# Mutating a minibinder against a Skp1-related protein

The target is a Skp1-related protein from Strongyloidea.

Target sequence: MDAESNPTKASAEKRNSEKTYRVQTKDNEICEVPASVLGMSKLITTMLEDLNLQDDDTPIPIPNVNANVFKKVVLWCEKHMYVDDESNLPYILEQWDDEFFNIDHPMLFEIITAANYLDIPTLLDDGCKRVAQKMRGKTPEEIRKMFNIVNDFTPEEEEEIRRENAWCEE

Starting binder sequence: LEELRRRFKELFGLALYILEALQRRGNVATINIVMLLFREAAELMAEELRLIGIEPEEIPFPEEFDPNKIGEMIRDFREFYERLVQ

Predicted structure:
Amino acid sequence: MDAESNPTKASAEKRNSEKTYRVQTKDNEICEVPASVLGMSKLITTMLEDLNLQDDDTPIPIPNVNANVFKKVVLWCEKHMYVDDESNLPYILEQWDDEFFNIDHPMLFEIITAANYLDIPTLLDDGCKRVAQKMRGKTPEEIRKMFNIVNDFTPEEEEEIRRENAWCEE
Amino acid sequence: LEELRRRFKELFGLALYILEALQRRGNVATINIVMLLFREAAELMAEELRLIGIEPEEIPFPEEFDPNKIGEMIRDFREFYERLVQ
Repeated sequence: MDAESNPTKASAEKRNSEKTYRVQTKDNEICEVPASVLGMSKLITTMLEDLNLQDDDTPIPIPNVNANVFKKVVLWCEKHMYVDDESNLPYILEQWDDEFFNIDHPMLFEIITAANYLDIPTLLDDGCKRVAQKMRGKTPEEIRKMFNIVNDFTPEEEEEIRRENAWCEE
Repeated sequence: LEELRRRFKELFGLALYILEALQRRGNVATINIVMLLFREAAELMAEELRLIGIEPEEIPFPEEFDPNKIGEMIRDFREFYERLVQ
């Protein structure tokens, strides 16, 4: 019996207790993700409870998240989904989290936005803590730009923000 | 000391103005993110103040984000900010 004659099928059968789902991202990529990982997302869990999502061939749509961001969210969830108690694991997770969040501001904000959309509270909270740490030592102008990445203010709104805060600075 | 207090006022004023602009646009999801970011940044600055022996005035953050109470939350923040800059 050649186990490699159909490796994809054999892998799926060996992990039959670990059901996977196909997720279609904003940029139309298909990501195959274990049910346990998706369980960290209250949005996706709710979508799966709808009757029509029992079919493994029908992708779960997440139209507000691109694949590159979603893959990082999945990676974070895989690492954190079995933390039953912070007492014994926080040290190990802290080192891993430091590496995971060692990314540029645009990607960090995309992960936070995705966590909020997908309703993954622990990732949202940890991401926001990391942004707050990056705000230390920043000028007011640098901080305004960080929030603009999250909000996408118009030039008129940015100018209004500057006027409203200028009277306090000196 | 005065520098740290000035940074605190600038942070809070900026966050408040952004939240008010987002409220006018009706962008509830972004309001949640900005509120959480502001909460974490304010806590970091509060810790800096405590290290030099100053207890900062408590910011009226809601315990949980309630989209039906955004107006009340922002009004409370506006009132706090107005006291802070007195």

All structures and binding effects described here are computed predictions, not measurements.

## Round 1: L44->R

The L44->R variant's predicted affinity is far lower than that of the starting design, which remains the running best. On binder helix 2, L44 rests against target A132, Q133 and R136. With arginine, no reliable bound arrangement emerges. A plausible reason is that it replaces hydrophobic packing with a positive charge beside the target's own R136.

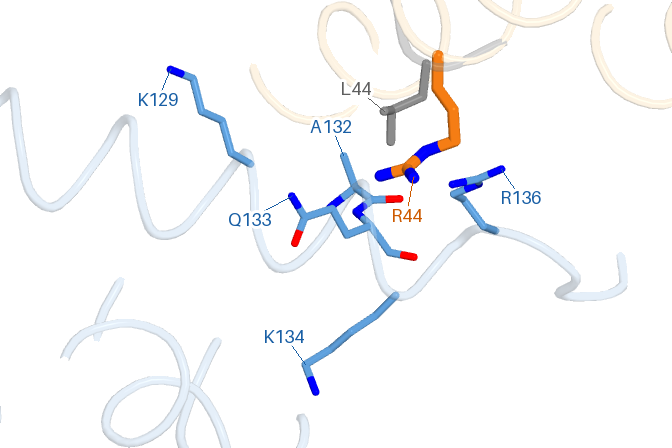
L44->R overlaid on the earlier pose near target A132, Q133 and R136, with the old side chain gray, the new one orange and target residues blue. Here and below, any dashes link polar atoms that lie close in one sampled model; the text goes by what most predictions agree on, which may be fewer bonds.

## Round 2: I33->V/A41->Q

This variant shows reduced predicted binding and is set aside. In the running best, binder I33 touches target I112 and N116, and binder A41 meets target M135. The variant cannot be placed with confidence. Valine may leave a gap, or the larger, polar glutamine may crowd the methionine, but the pair does not separate these possibilities.

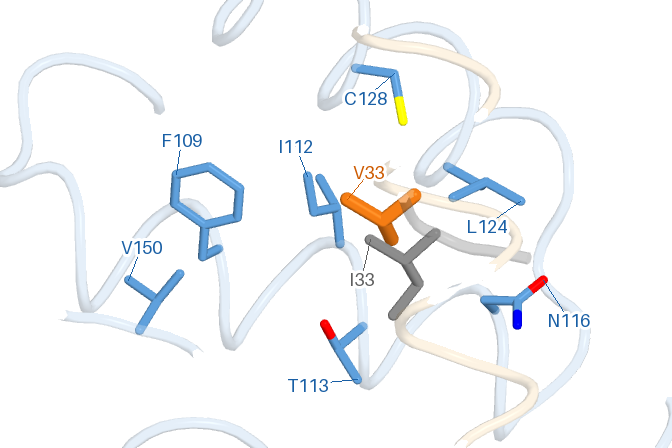
I33->V among target I112, T113 and N116.

## Round 3: L14->A/L22->Y

In the modelled complex, L14->A/L22->Y is a strongly affinity-reducing change and is dropped. On binder helix 1, L14 lies against target I143 and R144, and L22 against target N151. The variant has no dependable pose. Alanine removes much of a hydrophobic side chain while tyrosine demands extra room, and either could be responsible.

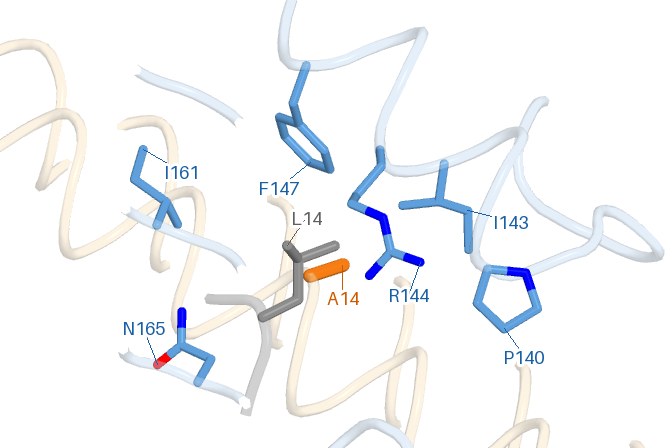
L14->A near target P140, I143 and R144.

## Round 4: A29->Y

Against the target, A29->Y is predicted to perform on par with the running best, so alanine stays. Both residues hydrogen-bond to target N116 through the binder's backbone, which may explain why the side chain matters little. Added packing by binder N32 and I33 brings no clear benefit.

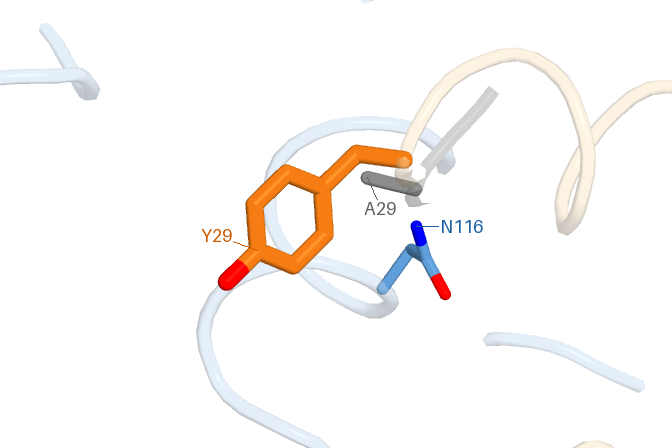
A29->Y beside target N116.

## Round 5: R25->P

R25->P is predicted to make the binder less potent and is not kept. Binder R25 hydrogen-bonds to target N151 and forms a salt bridge, a pairing of opposite charges, with target E157. The variant's placement is uncertain, but proline cannot supply that charge. It also lacks a backbone amide hydrogen and may distort helix 1.

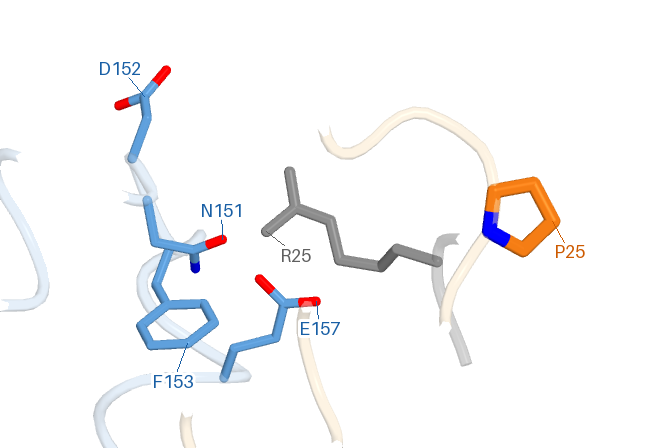
R25->P overlaid on the earlier pose near target N151 and E157.

## Round 6: Y17->S

With Y17->S, the binder's predicted hold is far tighter, and this variant becomes the running best. On helix 1, tyrosine lies across target E160, I161 and E164. Serine still touches I161 and E164, and adds hydrogen bonds to target E164 and N165. Binder I18 also reaches target I161, and binder R25 bonds to the backbone of target N151.

A small hydroxyl side chain probably lets the helices settle together while satisfying polar partners. The gain comes even though binder E20 now sits near the similarly charged target E164.

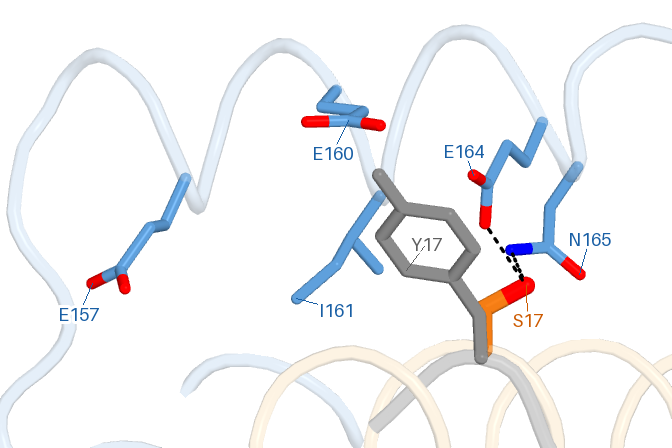
Y17->S facing target E160, I161, E164 and N165.

## Round 7: M45->N

Predicted affinity is higher for M45->N, so it joins S17 in the running best. The methionine has no persistent target contact, and asparagine only grazes target R136, so local contacts do not explain the gain.

Elsewhere, binder L11 and L14 now meet target P140, and binder L37 meets target M135. Binder I18 loses target F153 and I161, and binder A29 loses its bond to target N116. The binder may simply sit differently.

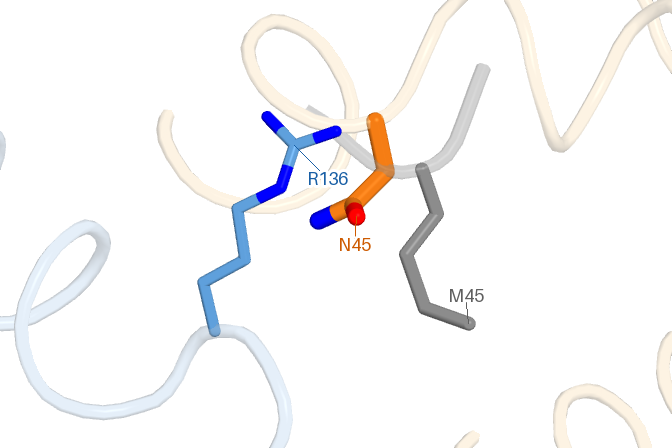
M45->N beside target R136.

## Round 8: T30->G/L36->N

The T30->G/L36->N variant shows essentially unchanged predicted binding and is not adopted. Binder T30 only brushes target N151, so glycine has little to lose. At binder position 36, asparagine touches target L124 as leucine does, suggesting some tolerance for polarity. Binder N45 gains a hydrogen bond to target R136 without a net advantage.

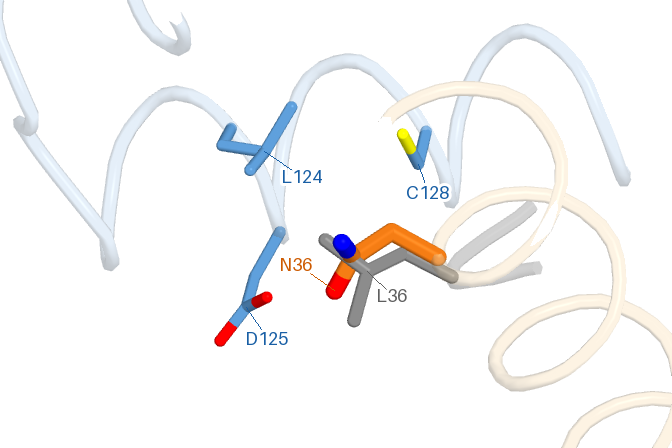
L36->N near target L124, D125 and C128.

## Round 9: E10->R

E10->R is an affinity-neutral change in the computed complex, and glutamate stays. Binder E10 contacts target P140 and C168, whereas arginine keeps only P140, with some contacts returning along helix 2. Either side chain can lay its carbon stem against proline, which may be why reversing the charge matters so little.

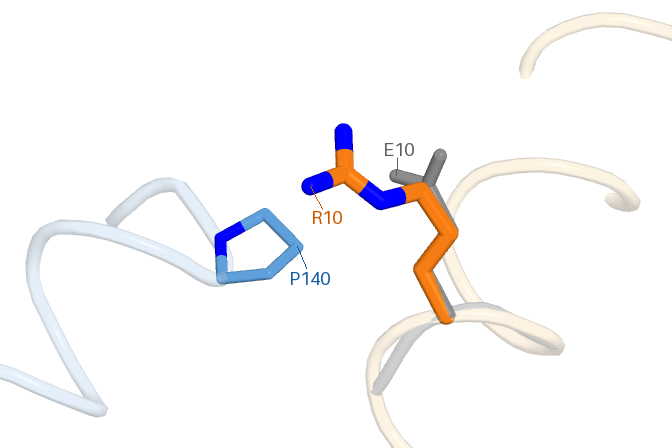
E10->R beside target P140, with the old binder overlaid on the new pose.

## Round 10: N32->R/L37->I

This variant is predicted to outperform the running best, and both mutations are carried forward. Binder position 32 keeps its hydrogen bond to target N116. At position 37, isoleucine retains target F109, V131 and F147 while exchanging M135 for C128. Binder V34, L36 and F38 gain packing against target F147, C128 and M135, respectively.

Isoleucine branches closer to the backbone than leucine and may seat helix 2 more snugly on this hydrophobic patch. Neither mutation is tested alone, however, so the credit belongs to the pair.

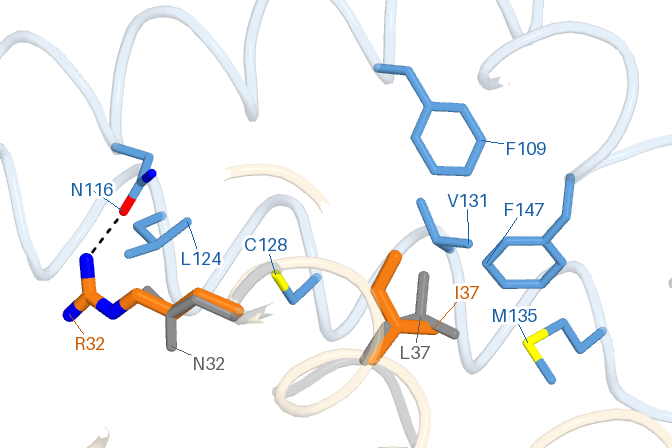
N32->R and L37->I with target F109, N116, C128, V131 and F147.

## Round 11: I37->W/Y81->W

I37->W/Y81->W renders the binder far less potent in the prediction and is discarded. Binder W37 keeps isoleucine's partners and adds target V150, but neighboring binder F38 loses target M135 and F147. Binder E40 also approaches the negative target D125. On helix 3, W81 touches target C168, giving up tyrosine's packing and hydrogen bond with target W167.

Crowding at 37, the lost interactions at 81, or both could explain the drop. A larger residue can gain contacts while its neighbors lose theirs.

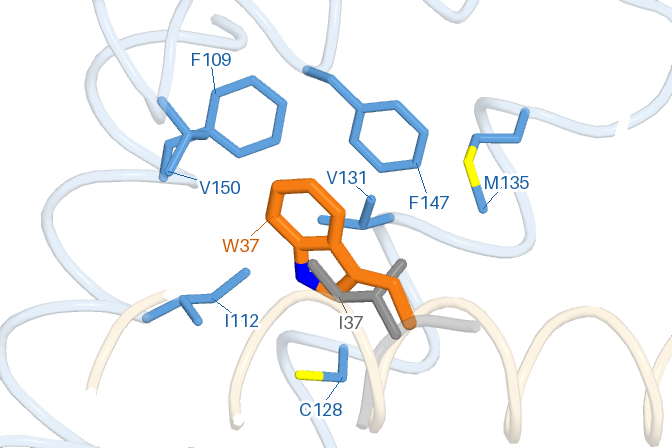
I37->W among target F109, V131, M135, F147 and V150.

## Round 12: R7->E

The predicted affinity of R7->E is about the same as that of the running best, which stands. Binder R7 only skims target G137 and K138, and glutamate makes no lasting contact. This position seems too peripheral for its charge to count.

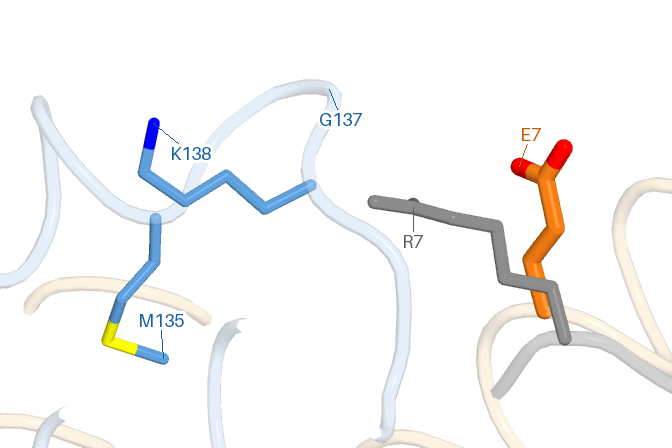
R7->E near target G137 and K138.

## Round 13: E20->R

E20->R shows no real change in computed binding and is not retained. Binder E20 sits near target E164, and arginine turns that like-charge pairing into a salt bridge. The contacts alone would suggest a gain. Water may screen these charges, making both the repulsion and the attraction small.

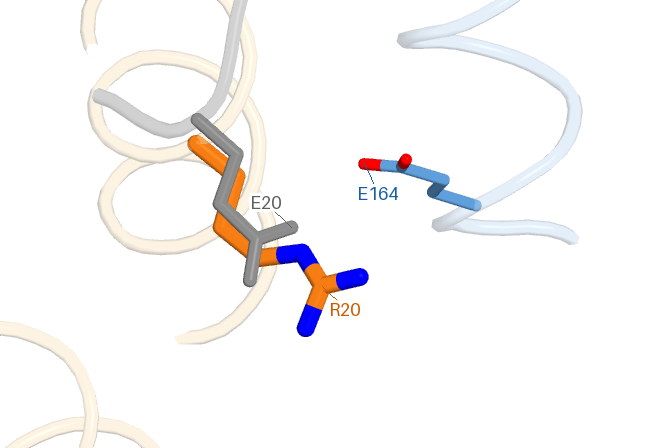
E20->R beside target E164.

## Round 14: I37->K/V85->L

For the modelled complex, this is a sharply affinity-reducing change, and it is rejected. Binder I37 nestles among target F109, C128, V131 and F147, while binder V85 leans on target W167. No trustworthy pose is found for the variant. Burying lysine's charge in a hydrophobic patch is the likelier cause, although the bulkier leucine at 85 may contribute.

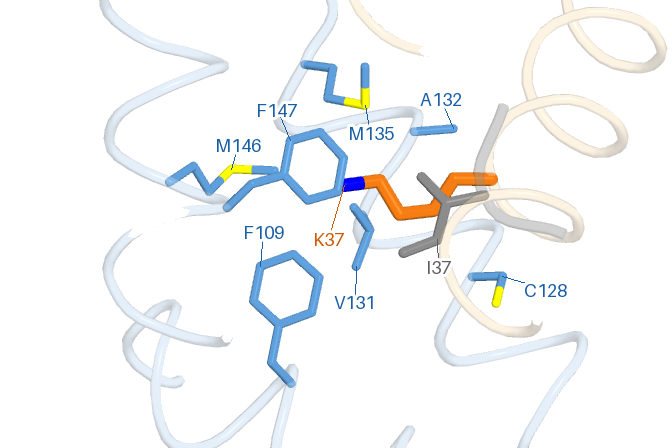
I37->K among target F109, C128, V131 and F147.

## Round 15: E10->I/R32->K

E10->I/R32->K is expected to perform about as well as the running best, which is unchanged. Binder I10 keeps target P140 and adds C168, whose backbone also bonds to binder R6. Binder K32 preserves the hydrogen bond to target N116 and rests against it. Both positions appear to accept different side chains that maintain the same basic contact.

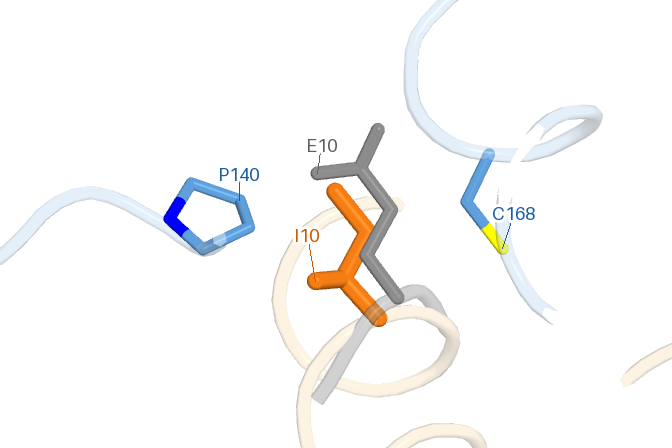
E10->I near target P140 and C168.

## Round 16: E40->Y/E48->Q

The pair is predicted to leave the binder neither more nor less potent, and is not carried forward. Binder Y40 retains glutamate's contacts with target C128 and K129 and adds D125, while binder I37 gains target A132. Extra contact again brings no evident reward. Binder E48 pairs with target R136 in the starting design but has no stable partner by now, so glutamine probably sacrifices little.

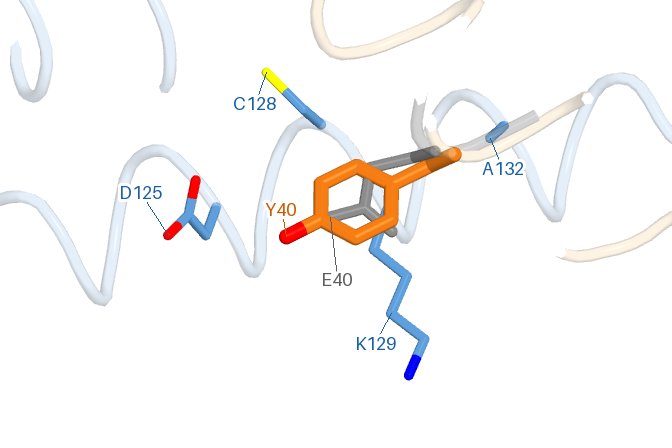
E40->Y near target D125, C128 and K129.

## Round 17: G13->A

After G13->A, the computed hold is neither tighter nor looser, so glycine stays. Binder G13 lightly touches target N165, and alanine extends this faint contact to W167 and C168. Alanine generally favors helices, but neither that tendency nor a restored salt bridge between binder E48 and target R136 yields a clear gain.

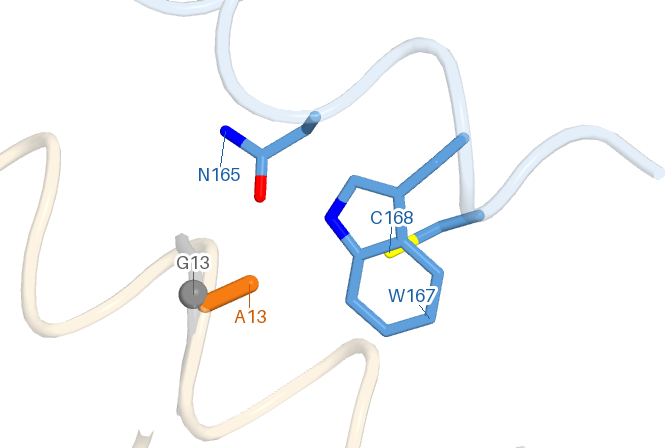
G13->A near target N165, W167 and C168.

## The resulting design

The best design overall carries Y17->S/N32->R/L37->I/M45->N and is predicted to bind far better than the start, with a confidently modelled interface.

Final sequence: LEELRRRFKELFGLALSILEALQRRGNVATIRIVMLIFREAAELNAEELRLIGIEPEEIPFPEEFDPNKIGEMIRDFREFYERLVQ

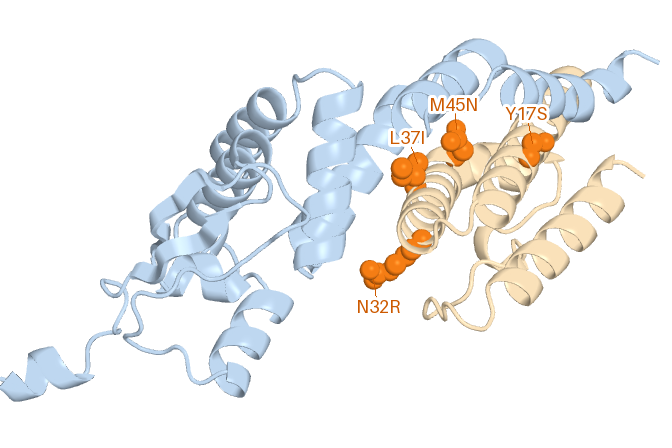
The whole final complex, with the target pale blue, the binder pale orange and side chains that differ from the start as orange spheres.

## What this target wants from a binder

The predictions favor a hydrophobic face on binder helix 2, where I33, V34, I37 and F38 cover target F109, I112, C128, V131, M135 and F147. A medium-sized aliphatic residue suits position 37, with isoleucine favored alongside R32, a hydrogen-bonding partner for target N116. Leucine is preferred to arginine at 44, and asparagine to methionine at 45.

On binder helix 1, they favor small, polar serine at 17, facing target E164, and arginine at 25, paired with target E157. Binder L14 and L22 also appear worth preserving, as do Y81 and V85 against target W167, although that evidence comes from paired mutations. Binder positions 7, 10, 13, 20 and 29 tolerate the substitutions tried.

The predictions argue against arginine at 44, proline at 25 and tyrosine at 17. More tentatively, they discourage charge or great bulk at 37, smaller side chains at 14 and 33, and larger ones at 22 and 41.